Tuning a nanobody against an EsaB/YukD family protein

Our target is an EsaB/YukD family protein from Lachnospiraceae, or possibly one domain of it. The site spans a helix, a neighbouring strand and nearby loops.

Here is the target: MILVDIYIPSVDKNYDFQVNENISVDNLTMEISEMIGNETKSGKIRETEDFMLCSLDQNKVLKKYNTLKDCGIKNGSRLMLV

And here is the starting nanobody: QVQLVESGGGSVQAGGSLRLSCAASGRTDSIYTVAWFRQAPGKERENVAVILLSGGTIYYAESVKGRFTISRDNAKNTVYLQMNSLKPEDTAVYYCAARVGSYGSAIDASDYDYWGQGTQVTVSS

This is the structural model for those sequences.
């Protein structure tokens, strides 16, 4: 388990999550959506969006099918979900 | 269909530790998310910690980060809240809650389906 900070621009908030470093980027994206909610406004948004998980430390988009460990994500890594 | 029973509450001096347990029974295979919430007198119920049971992602409220640890046993029928470095501000009734779906927000109490009766935690200075 590693602690990551995730900035979510749509709500302009940072969240700290403890995550398994062997989780894939796409699975983590889904779990973050479940944690904070998948409704971005007062409408019903049920469709799966093409979210991108970005490393602010590495300044790049993380590949969906890689694990966080494969991407070099560690304790204290700063991420952004768009 | 799901019953939740909290235990482990009590009184402790500031700086002390307590471990809360949330034992689930009934149709526990359907539980997707478990969380701890708390409510202090005169305040709204607030999220303390959340664990998503499929991927294991964990969220802690800012006020408890580094002091509290949520965990589950290998049988996945019991969830724990280890509370260390307790402060008088942690005094509250602590509730275990469970969510069977993935709809909504796991940090929002209004999206939880099942609730325990609560256990009192009192931290004296």
């Amino acid at each position: 388990m590693i602690l990551v900070d995730i900035y979510i621009p749509s709500v302009d908030k940072n969240y700290d999550f403890q995550v398994n470093e062997n989780i894939s980027v796409d699975n983590l994206t889904m779990e973050i959506s479940e944690m904070i909610g998948n409704e971005t406004k007062s409408g019903k948004i049920r469709e799966t969006e093409d979210f991108m998980l970005c490393s602010l430390d590495q300044n790049k988009v993380l590949k969906k099918y890689n694990t966080l460990k494969d991407c070099g994500i560690k304790n204290g890594s700063r991420l952004m979900l768009v | 269909q799901v019953q939740l029973v909290e235990s482990g509450g009590g009184s402790v001096q500031a700086g002390g530790s307590l471990r809360l347990s949330c034992a689930a029974s009934g149709r526990t295979d359907s539980i997707y998310t478990v969380a701890w919430f708390r409510q202090a007198p005169g305040k709204e119920r607030e999220n303390v910690a959340v664990i998503l049971l499929s991927g294991g992602t964990i969220y802690y409220a800012e006020s408890v980060k580094g002091r509290f640890t949520i965990s589950r046993d290998n049988a996945k029928n019991t969830v724990y809240l280890q509370m260390n470095s307790l402060k008088p501000e942690d005094t509250a009734v602590y509730y275990c809650a469970a969510r069977v779906g993935s709809y909504g927000s796991a940090i929002d109490a209004s999206d939880y389906d099942y609730w325990g009766q609560g256990t009192q935690v009192t931290v004296s200075s």

Numbering is sequential along each chain, not an antibody scheme. Every structure, and every verdict on binding, comes from computation rather than measurement.

The target's helix presents Glu31, Glu34 and Met35, and its strand presents Asp16, Phe17 and Gln18. The binder's CDR2 loop reaches both, while CDR3 meets the end of the helix. We compare each mutant with the parent, meaning the best design so far.

When introduced into this binder, G56D is predicted to impair binding severely. The binder's Gly56 only brushes the target's Met1, Gln18 and Glu31, and with aspartate no reliable pose emerges. The loop may need glycine's small size or backbone freedom here.

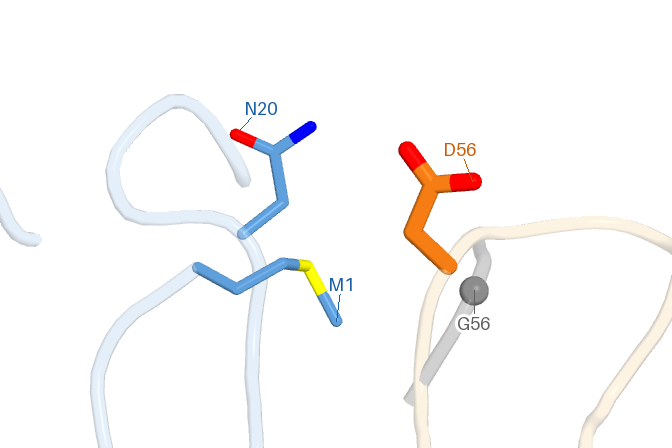
G56D laid onto the parent's pose near target Met1 and Asn20, with the old side chain gray, the new one orange and target residues blue. Throughout, dashed lines are the polar contacts of just the one model drawn; only those that persist from model to model count as bonds in the text.

With G55E and I58T included, the binder is expected to fall far below the parent. Its Gly55 backbone hydrogen-bonds to target Glu31, while Ile58 rests against target Met1 and Gln18 and pairs backbones with the latter. The mutant cannot be placed confidently. Acid beside acid could be responsible, as could threonine's smaller greasy surface.

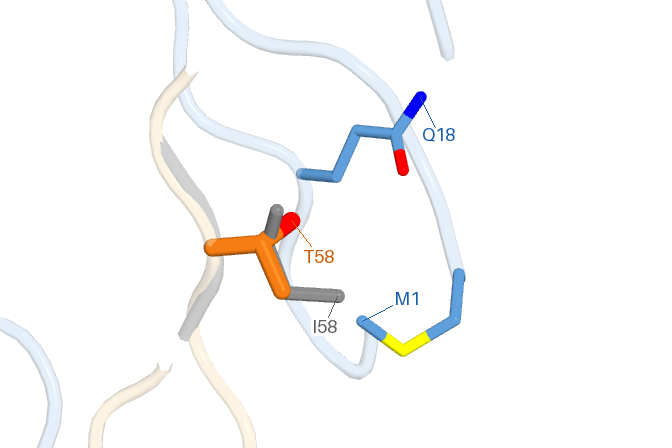
I58T near target Met1 and Gln18.

In simulations of the complex, the S54G and G56P variant is predicted to bind far less favorably than the parent. Both original residues merely graze the target, yet the pose becomes uncertain. Proline restricts the backbone and glycine loosens it, so either might reshape CDR2.

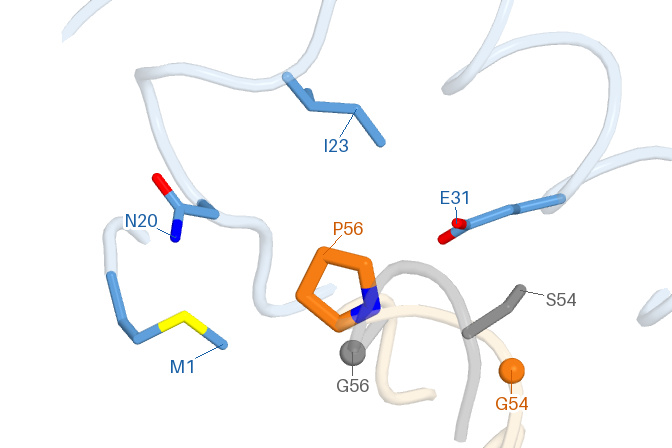
G56P and S54G near target Met1, Asn20, Ile23 and Glu31.

Introducing L52Y with Y103W impairs predicted binding. The binder's Leu52 lies against target Glu31 and Met35. Tyrosine keeps Glu31 and hydrogen-bonds to its backbone, but gives up Met35. Position 103 goes from no steady contact to skimming target Asn38. Binder Val50, Thr57 and Lys65 also lose packing, suggesting that a new hydrogen bond cannot pay for a poorer fit.

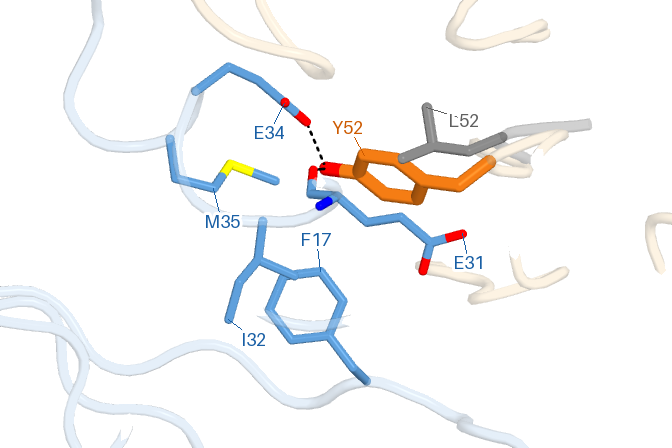
L52Y among target Phe17, Glu31, Glu34 and Met35.

As long as G56Y and T57Y are present, the binder is expected to trail the parent badly. Unlike its lightly touching neighbour, binder Thr57 nestles against target Phe17 and Glu31, hydrogen-bonding to Glu31 through both backbone and side chain. No dependable pose survives, perhaps because the rings overfill this space.

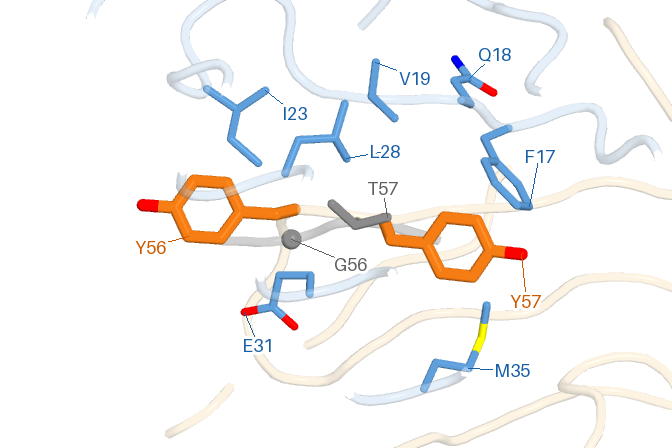
T57Y and G56Y near target Phe17, Gln18, Leu28 and Glu31.

The G55R and G104N variant is computed to bind far less favorably than the parent. Binder Gly55 bonds to target Glu31, and Gly104 skims the end of the helix, but the mutant's placement is unresolved. Mutants with either charge at 55 have now fared badly, which hints at size or backbone shape, although each carries another mutation.

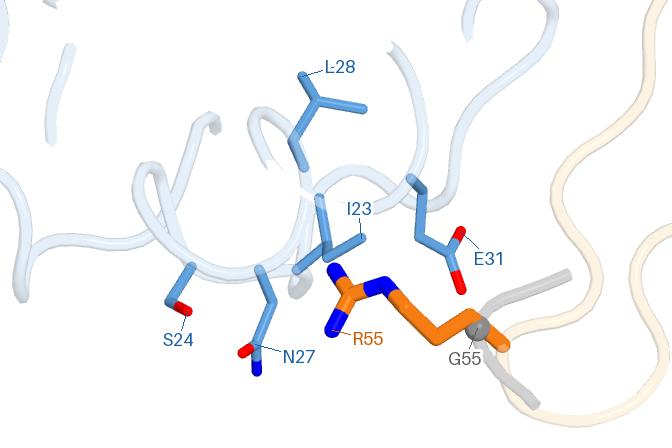
G55R laid onto the parent's pose near target Ile23, Asn27 and Glu31.

Together, T57K and Y103S sharply impair predicted binding, and leave no trustworthy pose. Binder Tyr103 has no steady contact to lose, so suspicion falls on position 57. Lysine could complement target Glu31 in charge, but is a poor copy of threonine's short, hydrogen-bonding side chain.

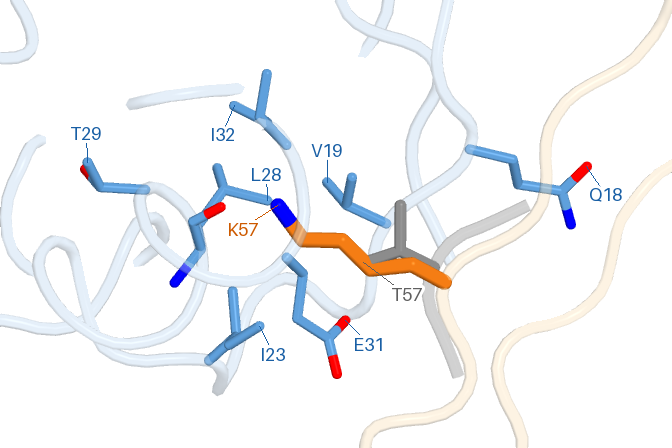
T57K laid onto the parent's pose near target Val19, Leu28 and Glu31.

With G56Y and Y59D, the binder is expected to underperform the parent by a wide margin, again without a clear pose. Beyond enlarging Gly56, this removes binder Tyr59's ring from target Phe17 and Met35. Aspartate is ill suited to that greasy patch, though we cannot divide the blame.

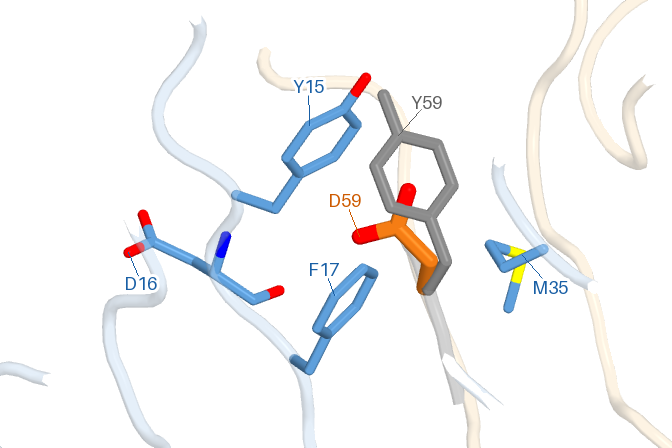
Y59D near target Tyr15, Asp16, Phe17 and Met35.

In simulations, the S54I and G104D variant is predicted to bind less favorably than the parent. Binder position 54 still just grazes target Glu31. Asp104, replacing a lightly touching glycine, puts a negative charge near target Glu39, and binder Lys65 stops packing against target Asp16. Repulsion is a plausible contributor.

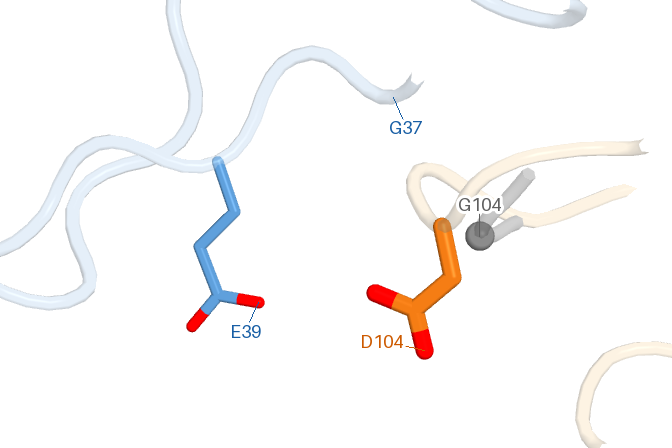
G104D near target Gly37 and Glu39.

Combining S54G with T57K causes a large drop in predicted binding. The binder gives up Ser54's faint contact and Thr57's close fit at target Glu31, and no convincing pose results. Both mutations have appeared in poor mutants before, but neither alone.

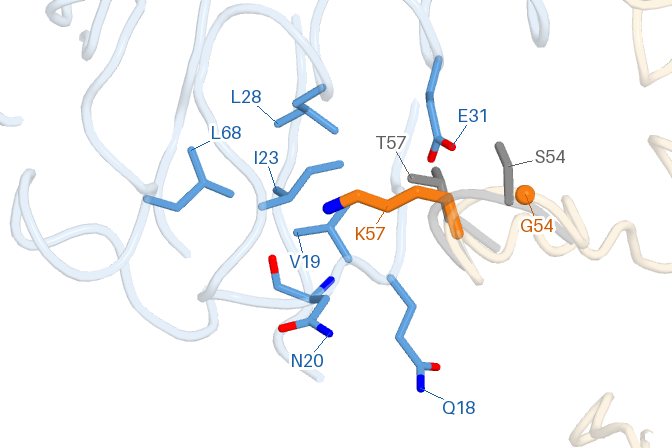
T57K and S54G laid onto the parent's pose near target Ile23, Leu28 and Glu31.

With S54A and I107R included, the binder is expected to outbind the parent. Ala54, like serine, hardly reaches target Glu31. Binder Ile107 packs against target Met35 and pairs backbones with it, whereas arginine hydrogen-bonds to that backbone without the packing. Binder Ala106 loses its own bond to Met35, and Lys65 its packing on target Asp16. These contacts do not explain the gain, though positive charge may suit this acidic surface. This mutant becomes the parent.

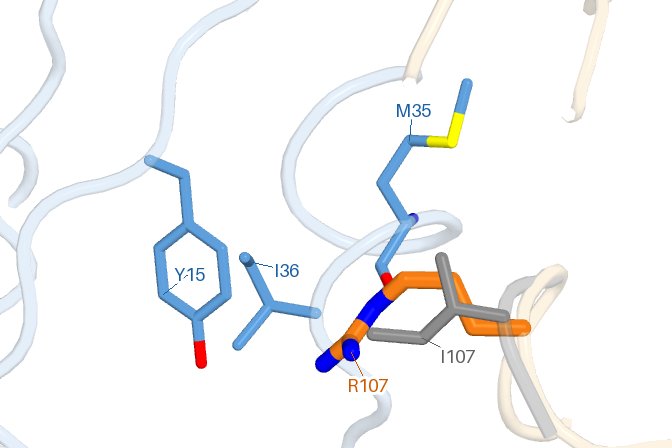
I107R near target Tyr15, Met35 and Ile36.

In the modelled complex, the V50L and G55R variant is predicted to bind far less favorably than this new parent. Binder Val50 touches target Met35 and Gly55 bonds to target Glu31, but the mutant has no assured pose. Both side chains grow, so crowding is possible at either.

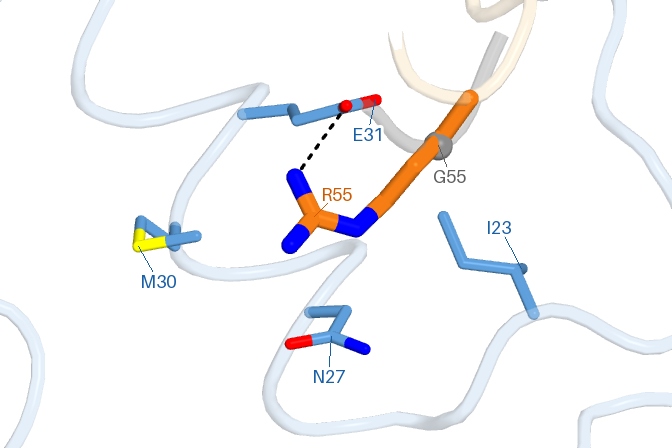
G55R near target Ile23, Asn27, Met30 and Glu31.

When introduced together, L52F and S105D weaken predicted binding. Binder Phe52 keeps leucine's contacts with target Glu31 and Met35 and adds Glu34. Asp105 leans on target Gly37 but loses serine's hydrogen bond to the Met35 backbone. That may be the cost, since a charged aspartate cannot donate to a carbonyl.

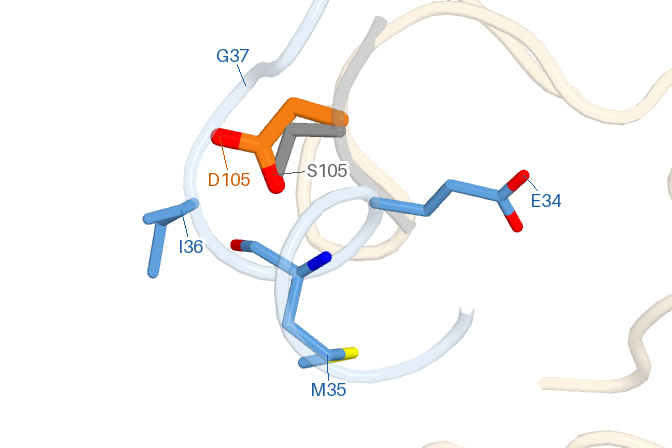
S105D near target Glu34, Met35, Ile36 and Gly37.

Carrying G56A and S102A, the binder is expected to underperform the parent. Both positions keep their slight contacts, 56 around target Met1 and 102 at target Glu34, and binder Arg107 even gains a salt bridge to target Glu39. The contacts leave the loss unexplained, but it fits a preference for glycine at 56.

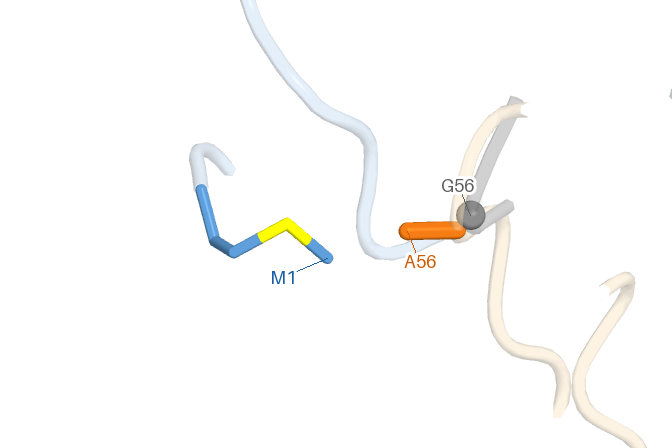
G56A near target Met1.

The T57N and S105M variant is computed to bind much less favorably than the parent, with no settled pose. Binder Thr57 now touches target Met35 as well as Phe17 and Glu31, and Ser105 bonds to the Met35 backbone. Asparagine lacks threonine's methyl branch and methionine lacks serine's hydroxyl, so either could matter.

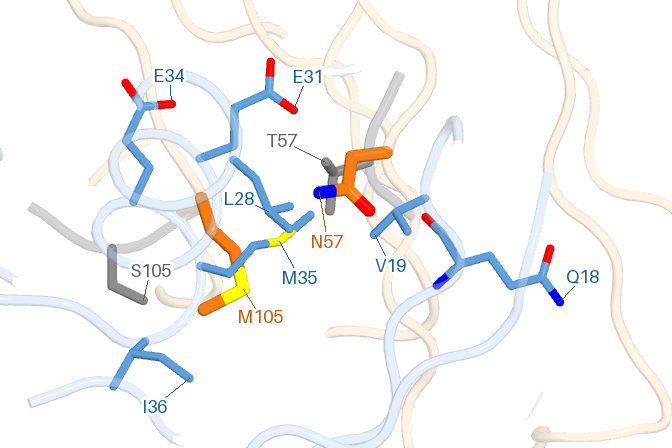
T57N and S105M laid onto the parent's pose near target Glu31, Glu34 and Met35.

Introducing A106P and R107L greatly impairs predicted binding. Binder Pro106 packs against target Glu34 and Met35 but loses alanine's backbone bond to Glu34, as we would expect without an amide hydrogen. Leu107 loses arginine's bond to Met35 and scarcely reaches it. The helix end appears to want hydrogen-bond donors.

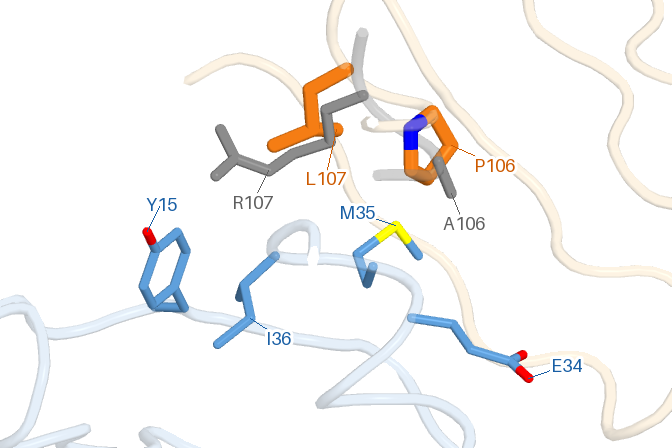
A106P and R107L near target Tyr15, Glu34, Met35 and Ile36.

With S102T and Y103K, the binder is expected to outperform the parent. Binder Thr102 packs against target Glu34, which serine now only brushes. Tyr103 has come to rest on target Ile45 in the parent, while lysine lightly touches Ile45 and Gly43. Threonine's extra methyl or lysine's charge could be helping, and we carry both forward.

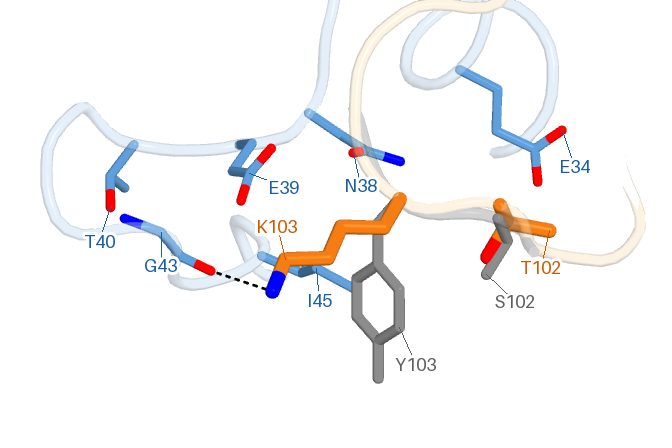
Y103K and S102T near target Glu34, Glu39, Gly43 and Ile45.

In simulations, the D111Y variant is predicted to bind more favorably than that parent. Binder Asp111 has no steady contact, whereas tyrosine hydrogen-bonds to target Glu39. This mutation stands alone, so it earns the credit, probably through both added reach and the removal of a negative charge. We keep it.

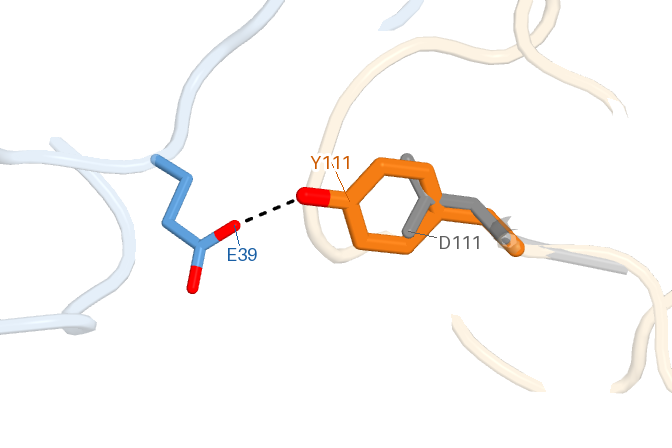
D111Y near target Glu39.

That gives us the best design overall, carrying S54A, S102T, Y103K, I107R and D111Y: QVQLVESGGGSVQAGGSLRLSCAASGRTDSIYTVAWFRQAPGKERENVAVILLAGGTIYYAESVKGRFTISRDNAKNTVYLQMNSLKPEDTAVYYCAARVGTKGSARDASYYDYWGQGTQVTVSS

Its predicted binding is far better than the starting design's, and its modelled interface is confident. Here binder Lys103 forms a salt bridge with target Glu39, and the backbones of Thr102 and Gly104 hydrogen-bond to target Asn38.

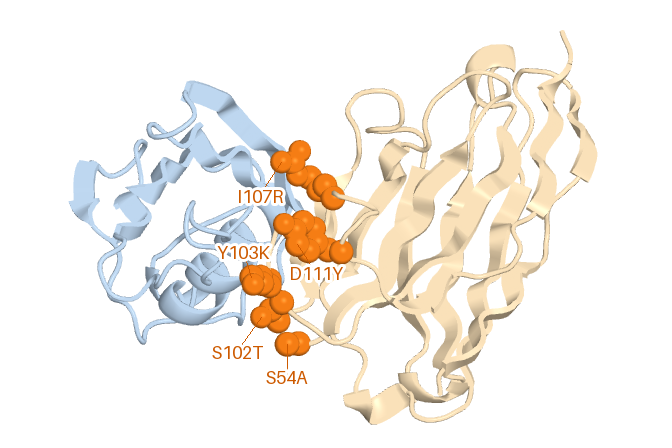
The final complex, with the target pale blue, the binder pale orange and side chains that differ from the start as orange spheres.

So what does this target want? The predictions favor a compact CDR2, with glycines at 55 and 56, threonine at 57 holding target Glu31, and Ile58 pairing with the target's strand. Binder Val50, Leu52, Tyr59 and Ala106 supply hydrophobic surface around target Met35, and Lys65 offers a positive charge to target Asp16.

In CDR3, they favor hydrogen-bond donors toward the end of the target's helix, from Ser105, the Ala106 backbone and Arg107. Threonine at 102 sits against target Glu34, and lysine at 103 and tyrosine at 111 complement target Glu39.

They disfavor larger residues at binder positions 55 to 57, aromatics at 52, acids at 59, 104 and 105, and proline at 56 or 106. Most of those mutations came in pairs, so the individual warnings remain inferences. The firmest predicted lessons are to keep aspartate out of position 56 and to choose tyrosine over aspartate at 111.